The target is pantoate–beta-alanine ligase from a Bacteroidetes endosymbiont of Geopemphigus sp., and the sequence used may represent only one domain. The site comprises its N-terminal strand and a nearby helix. The binder is a 125-residue nanobody, numbered sequentially rather than by an antibody scheme. All structures and binding effects are computed, and none has been measured.

Target sequence: MYIFYHISDHKAFLDPFHKISTRLVPTMGALHGAHLSLIEESKQQDDLTLCSIFVNPDQFDRKEDWMNYARFPEKDITFLESADCDTCFFVLCSGDLS

Starting nanobody: QVQLVESGGGVVQPGRSLRLSCAASGSISSITAIGWYRQAPGKQRELVASIIISDGTTNYADSVKGRFTISRDNSKNTMYLQMNSLKPEDTAVYYCYANKHRPYAPYVLKAEKYWGQGTQVTVSS

Folding the sequences together gives this model.
Amino acid sequence: MYIFYHISDHKAFLDPFHKISTRLVPTMGALHGAHLSLIEESKQQDDLTLCSIFVNPDQFDRKEDWMNYARFPEKDITFLESADCDTCFFVLCSGDLS
Amino acid sequence: QVQLVESGGGVVQPGRSLRLSCAASGSISSITAIGWYRQAPGKQRELVASIIISDGTTNYADSVKGRFTISRDNSKNTMYLQMNSLKPEDTAVYYCYANKHRPYAPYVLKAEKYWGQGTQVTVSS
């Protein structure tokens, strides 16, 4: 699984895969069994399974905190890894990026 | 670059206990989660127990809750699975695993899963 802290890097990563099936599972974090079921369904039907996690920018005190990935919710990332999700990316809560 | 070595498997009678150990070596500073999977003959590999390294949160499969306890010795880079009240359905190869995050690009991580070779646990009368 690839983990993207910037949506622009995730878009660039997907660019060479524009001819394969992809599915986005949008989330607000705090992943649970319903999200797992959606990911497992996509893994059976699509070539790539993508998960977005919306985060509030106020959770980051400094720009270096973005580079220190240990401060992101490891529980949600570990949950996605156990489900064989292909990519995970964080989306700042601006209302238009889901 | 992460090596995992399991020990403590064996043949035991129902109702007995075993303690599995997993020693981690190599590039272990960025391990995010550790735990155990098992695979019984003709079945898919299943999660048994896990620990999230950052906060110590543990998770258990429903089939082992109350009987198995996962723990960690921070001083030895070793994880343990205490298996109490063993049942014939616990018979499987038990695999230690670790999740590790490595830099792929300035704001991109790659999550990788590492496996031990497995240790056989057989519960029979």
């Amino acid at each position: 699984m690839y983990i993207f802290y910037h949506i622009s890097d995730h878009k660039a990563f997907l660019d060479p895969f524009h001819k394969i099936s992809t599915r986005l599972v949008p989330t607000m974090g705090a992943l649970h069994g319903a999200h797992l079921s959606l990911i497992e369904e996509s893994k059976q039907q699509d070539d790539l399974t993508l998960c977005s996690i919306f985060v509030n920018p106020d959770q980051f005190d400094r720009k270096e905190d973005w580079m220190n990935y240990a401060r992101f919710p490891e529980k949600d990332i570990t949950f996605l890894e156990s489900a064989d999700c292909d990519t995970c990316f964080f989306v700042l809560c601006s209302g238009d990026l889901s | 670059q992460v090596q995992l070595v399991e020990s403590g498997g064996g043949v035991v009678q129902p109702g007995r206990s075993l303690r599995l150990s997993c020693a981690a070596s190599g590039s272990i500073s960025s391990i995010t989660a550790i735990g155990w999977y098992r695979q019984a003959p003709g079945k898919q590999r299943e999660l048994v127990a896990s620990i999230i390294i950052s906060d110590g949160t543990t998770n258990y499969a429903d089939s082992v809750k109350g009987r198995f306890t996962i723990s960690r010795d921070n001083s030895k880079n070793t994880m343990y699975l205490q298996m109490n009240s063993l049942k014939p359905e616990d018979t499987a190869v038990y695999y230690c695993y670790a999740n590790k995050h490595r830099p792929y690009a300035p704001y991109v991580l790659k999550a990788e899963k590492y496996w031990g070779q497995g240790t056989q646990v057989t519960v029979s009368s």

In the starting model, CDR3 pairs with the target's strand: binder Tyr107, Leu109 and Ala111 form backbone hydrogen bonds with target Tyr5, Ile3 and Met1, respectively. Binder Asn99 and His101 hydrogen-bond to Glu81 on the target's helix, while CDR1 and CDR2 meet target Glu74 and Lys75.

The variant I52Y, in CDR2, is predicted to be affinity-neutral. Ile52 packs against target Lys75, and the larger tyrosine keeps this contact while also reaching target Thr78. The ring fits with no evident benefit, and the starting design is retained.

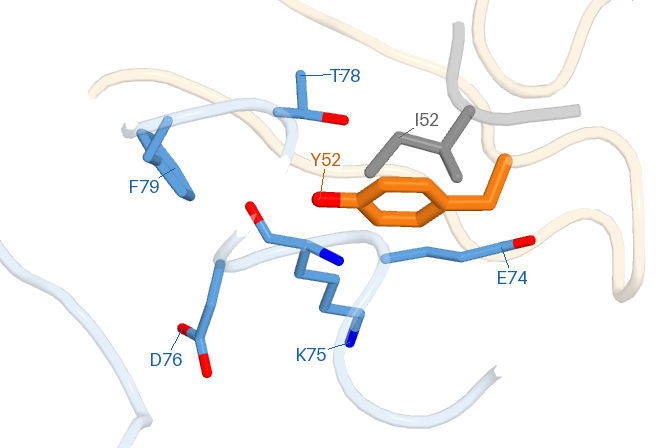
I52Y near target Glu74, Lys75 and Thr78, with the old side chain in gray, the new one in orange and target residues in blue. In every panel, a dashed line is a polar contact in that particular model; the description keeps to bonds found in a majority of the models.

Consider L109R, A111P and K113G in CDR3, which together are expected to worsen binding. The variant cannot be placed reliably on the target. Leu109 normally packs against target Ile3 and Tyr5, a largely nonpolar patch ill suited to arginine, and proline at 111 lacks the backbone NH that pairing with target Met1 may need. Lys113 only grazes the target, but the three effects cannot be separated.

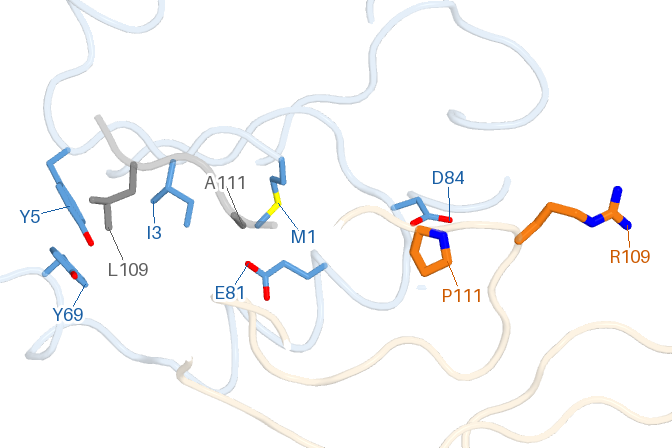
L109R and A111P, laid onto the earlier design's pose, near target Met1, Ile3, Tyr5 and Glu81.

Given H101F and A111L, the model expects essentially unaltered binding. Phe101 gives up the histidine's hydrogen bond to target Glu81 and adds target Tyr69 and Phe72 to its packing against Ile3 and Ile77. Leu111 keeps the backbone bond to target Met1 but no longer packs against it. Gains and losses may cancel, and neither substitution is kept.

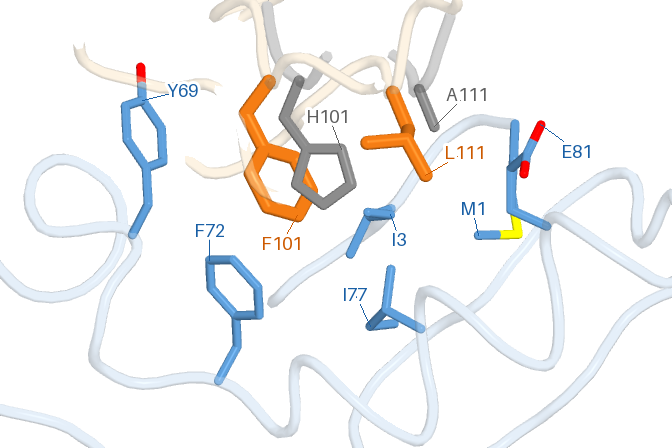
H101F and A111L near target Met1, Ile3, Tyr69, Phe72, Ile77 and Glu81.

With Y104N, Y107F and L109F, the binder is predicted to rank below the best design so far. No dependable binding mode emerges. The substitutions remove the ring that rests on target Tyr2, strip the hydroxyl from the ring beside target His6, and add bulk against target Ile3 and Tyr5. Any of these could be responsible.

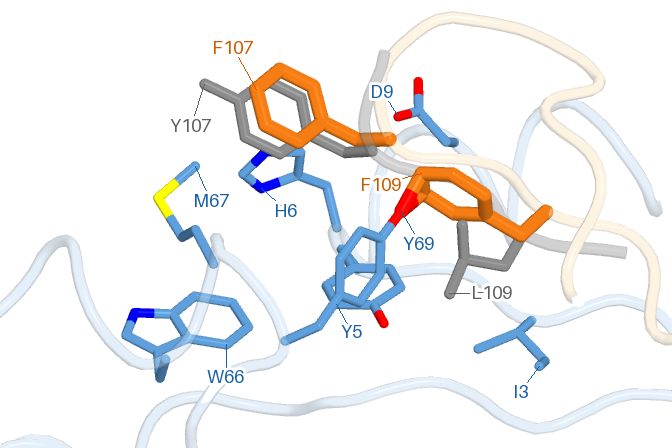
Y107F and L109F near target Ile3, Tyr5, His6 and Tyr69.

The CDR3 substitution K110N is classed as affinity-reducing in the prediction. Lys110 packs against target Tyr2, whereas the asparagine variant has no well-defined placement. The lysine's long aliphatic stem probably covers the ring in a way that a short, polar side chain cannot.

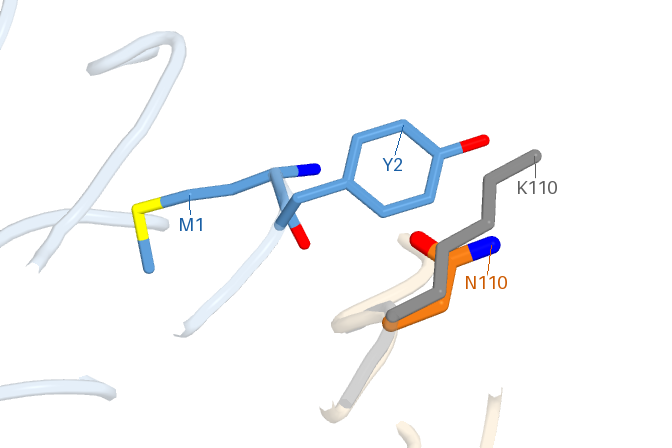
K110N near target Met1 and Tyr2.

Consider V108P, which is computed to weaken binding. Val108 packs against target Phe4 and Asp9 and lies between two binder residues that hydrogen-bond to the target's backbone. Valine favors an extended strand and proline tends to distort one, which may explain why the modelled complex becomes uncertain.

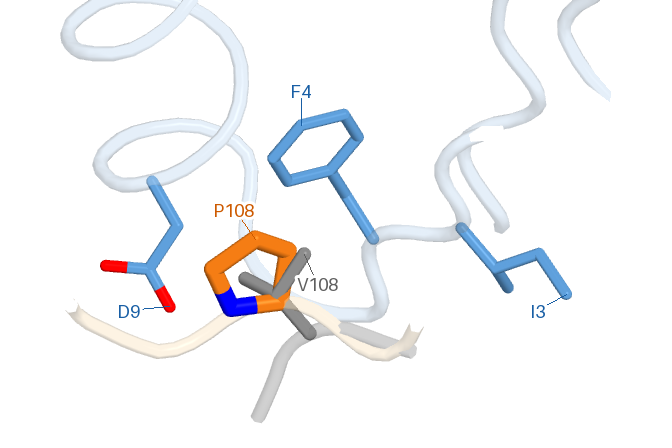
V108P near target Ile3, Phe4 and Asp9.

Given I52Y, V108Q and L109N, predicted binding is diminished. The model finds no convincing arrangement for the pair. Because I52Y alone is tolerated, suspicion falls on the two CDR3 substitutions, which put polar amides where hydrophobic side chains meet target Ile3, Phe4 and Tyr5.

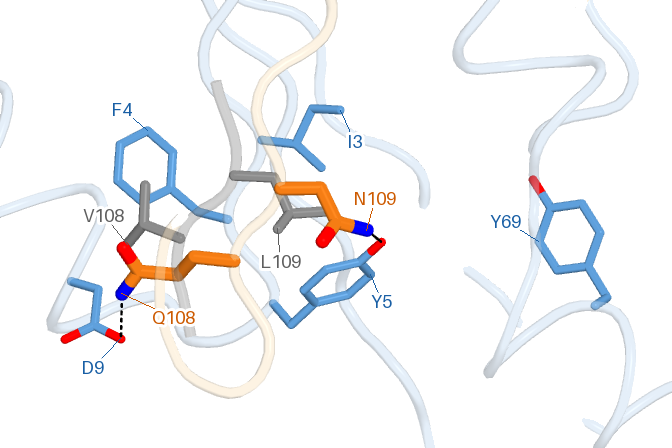
V108Q and L109N near target Ile3, Phe4, Tyr5 and Asp9.

With H101R, the binder is predicted to rank above the best design so far. Like histidine, arginine packs against target Ile3 and Ile77, but it also forms salt bridges with target Glu74 and Glu81 and a hydrogen bond to Thr78. A long stem ending in a positive charge appears well matched to this mix of nonpolar and acidic residues. Elsewhere, binder Thr32 and Tyr37 gain hydrogen bonds to target Glu81 and the Ser82 backbone, respectively, while binder Ser54 loses its bond to Glu74. H101R is carried forward.

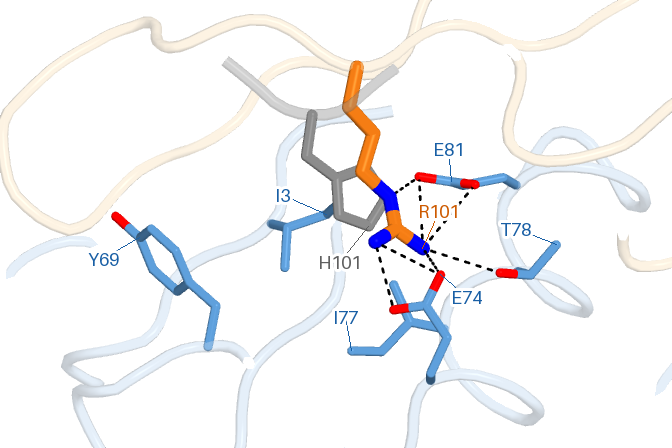
H101R near target Ile3, Glu74, Ile77, Thr78 and Glu81.

The variant combining I52L, V108D and A111F is predicted to be strongly affinity-reducing. It yields no trustworthy complex. Aspartate replaces the valine on target Phe4 and brings a negative charge close to target Asp9, while phenylalanine may crowd target Met1 and Glu81. The CDR2 change is chemically milder, although no single cause is isolated.

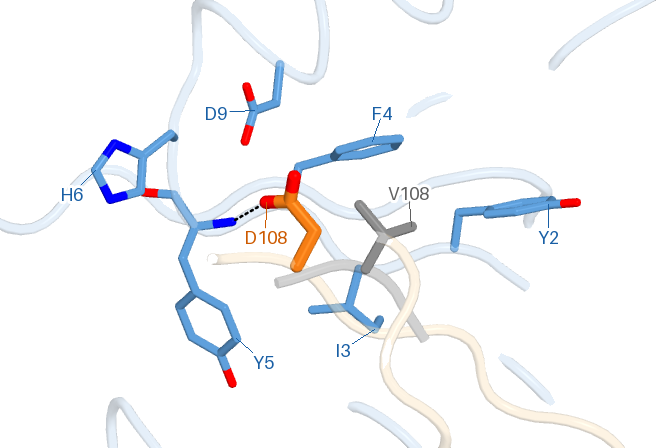
V108D near target Tyr2, Phe4 and Asp9.

Consider Y107H, which is expected to leave binding much as it is. Histidine preserves the backbone bond to target Tyr5 and the packing against His6, losing only a contact with target Met67. A smaller ring seems sufficient, but the substitution is not adopted here.

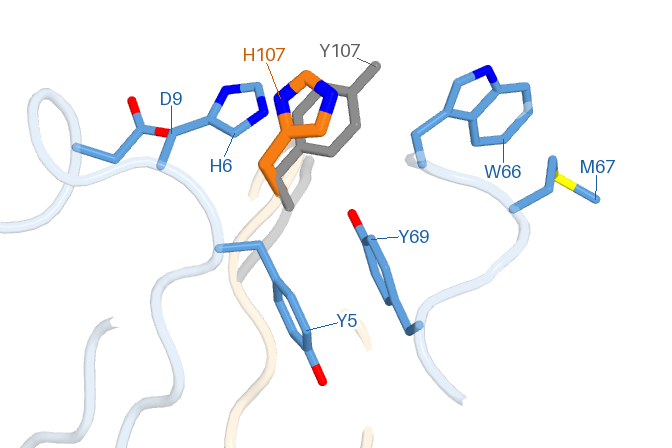
Y107H near target Tyr5, His6 and Met67.

Given Y107V, the model expects greatly diminished binding. The backbone atoms that pair with target Tyr5 are still present, yet the binder's position is no longer credibly defined. Since tyrosine and histidine both serve, a flat ring against target His6 probably supplies something that short, branched valine cannot.

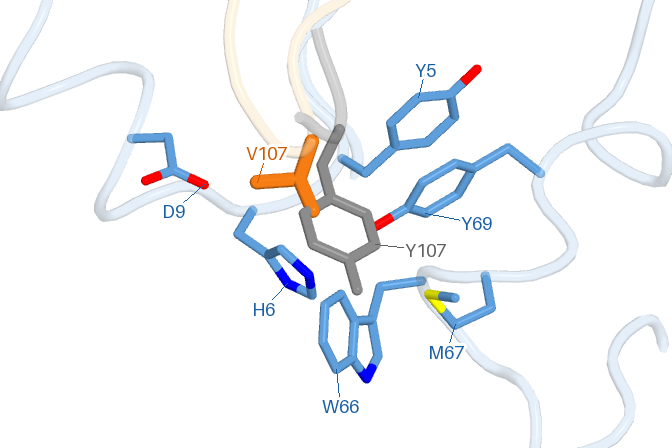
Y107V near target Tyr5, His6 and Met67.

With N99R, R101W and K110L, the binder ranks below the best design so far in predicted binding. Arg99 takes over the salt bridges to target Glu74 and Glu81 and the hydrogen bond to Thr78. Trp101 packs against target Ile3, Phe72, Glu74 and Ile77, and Leu110 still covers target Tyr2. However, binder Thr32 and Tyr37 lose their hydrogen bonds. The contacts do not fully explain the decline, but they suggest that recreating the salt bridges from another position is not enough.

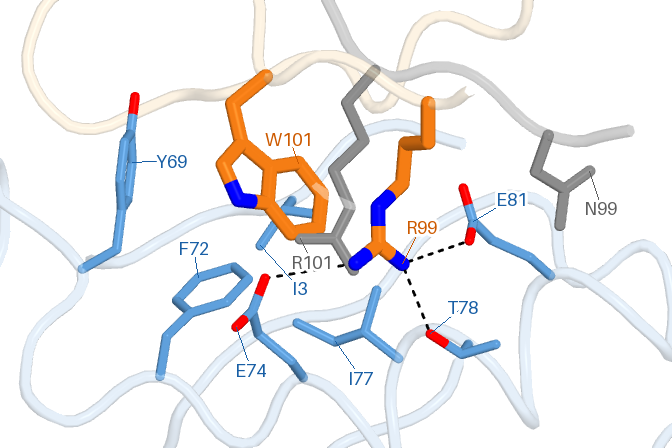
N99R and R101W near target Ile3, Phe72, Glu74, Ile77, Thr78 and Glu81.

The pair P106N and V108Y is classed as sharply affinity-reducing by the model. No reliable binding geometry is obtained. Pro106 makes only glancing contact with target Asp9 but may stiffen the loop, and tyrosine may be too large for the valine's place against target Phe4. Either or both could disturb the strand pairing.

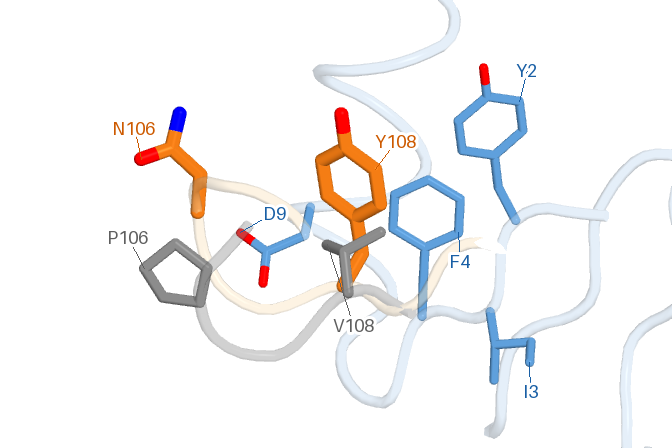
P106N and V108Y near target Tyr2, Phe4 and Asp9.

Consider N59L in CDR2 together with A111V, a combination expected to improve binding. Leu59 packs against target Phe79, as asparagine does, but offers the ring a nonpolar partner. Val111 keeps the alanine's contacts with target Met1 and Glu81 and additionally reaches Ile3. Binder Ser50 gains a hydrogen bond to target Ser82, while Arg101 loses contact with target Ile77 and Lys113 loses a salt bridge to target Asp84. Better hydrophobic matching is a plausible reason, though neither substitution can be credited alone. Both are carried forward.

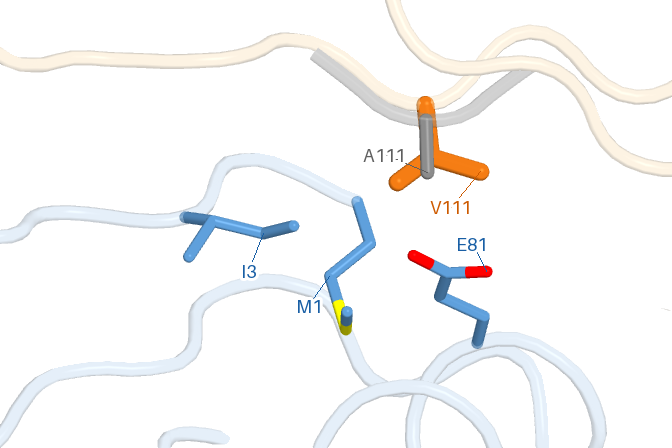
A111V near target Met1, Ile3 and Glu81.

Given T32S in CDR1 and Y97F in CDR3, predicted binding is about unchanged. Serine maintains the threonine's hydrogen bond to target Glu81. Phenylalanine still packs against target Ser82 but cannot hydrogen-bond to it, suggesting that the tyrosine hydroxyl contributes little. Neither substitution is kept.

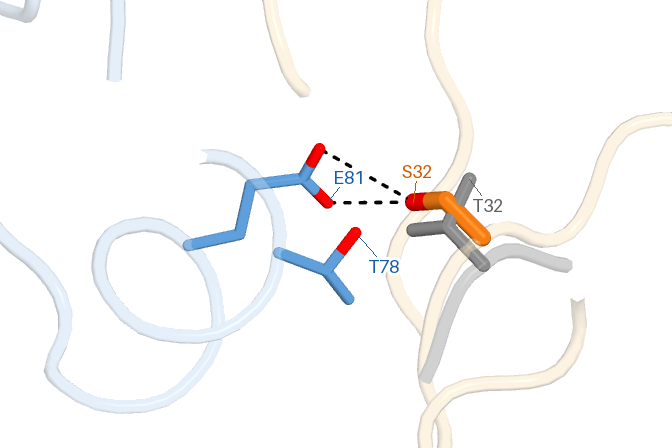
T32S near target Thr78 and Glu81.

With I52P, Y97R and Y107H, the binder is predicted to rank above the best design so far. Arg97 exchanges the tyrosine's contacts with target Ser82 for a salt bridge to Asp84 and a hydrogen bond to the Glu81 backbone. Pro52 largely withdraws from target Thr78, and His107 keeps the contacts with target Tyr5 and His6. Binder Arg101 regains target Ile77 and Lys113 regains Asp84, while Asn99 and Lys113 lose hydrogen bonds to the Glu81 backbone. Y107H is neutral in an earlier background, so the new charge pairing is an attractive explanation, though it is not isolated. All three are carried forward.

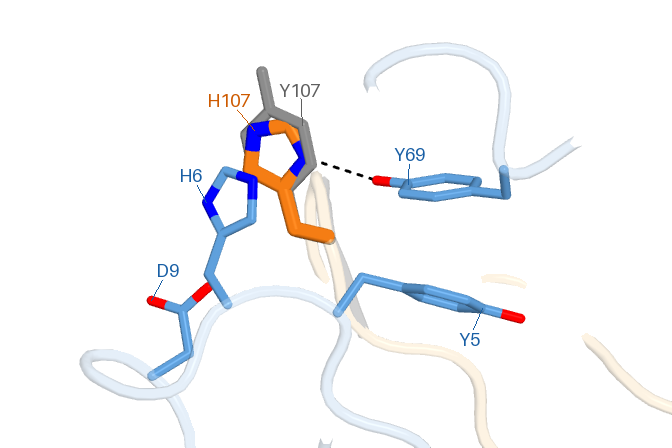
Y107H near target Tyr5, His6, Asp9 and Tyr69.

This variant is the best design overall, differing from the start by I52P, N59L, Y97R, H101R, Y107H and A111V. Its predicted binding is far better than that of the starting nanobody, and the modelled interface is moderately confident.

Final nanobody: QVQLVESGGGVVQPGRSLRLSCAASGSISSITAIGWYRQAPGKQRELVASIPISDGTTLYADSVKGRFTISRDNSKNTMYLQMNSLKPEDTAVYYCRANKRRPYAPHVLKVEKYWGQGTQVTVSS

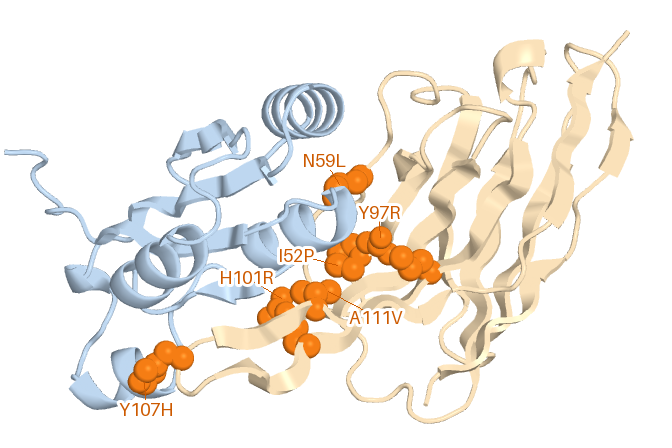
The whole final complex, with the target in pale blue, the binder in pale orange and side chains that differ from the start as orange spheres.

The predictions favor a binder that pairs CDR3 residues 107 to 111 with the target's N-terminal strand. Suitable side chains are a tyrosine or histidine ring at 107 against target His6, valine at 108 against Phe4, leucine at 109 against Ile3 and Tyr5, a long aliphatic stem at 110 over Tyr2, and a modest hydrophobe such as valine at 111 beside Met1. Along the helix, they favor positive charge, most clearly arginine at binder 101 between target Glu74 and Glu81. Arginine at 97 near target Asp84 and leucine at 59 against Phe79 are supported only in combination, and position 52 appears permissive.

The predictions argue against valine at 107, proline at 108 and asparagine at 110. On the weaker evidence of combined substitutions, they also disfavor polar, charged or aromatic replacements at 108 and 109, proline or phenylalanine at 111, and moving the arginine from 101 to 99.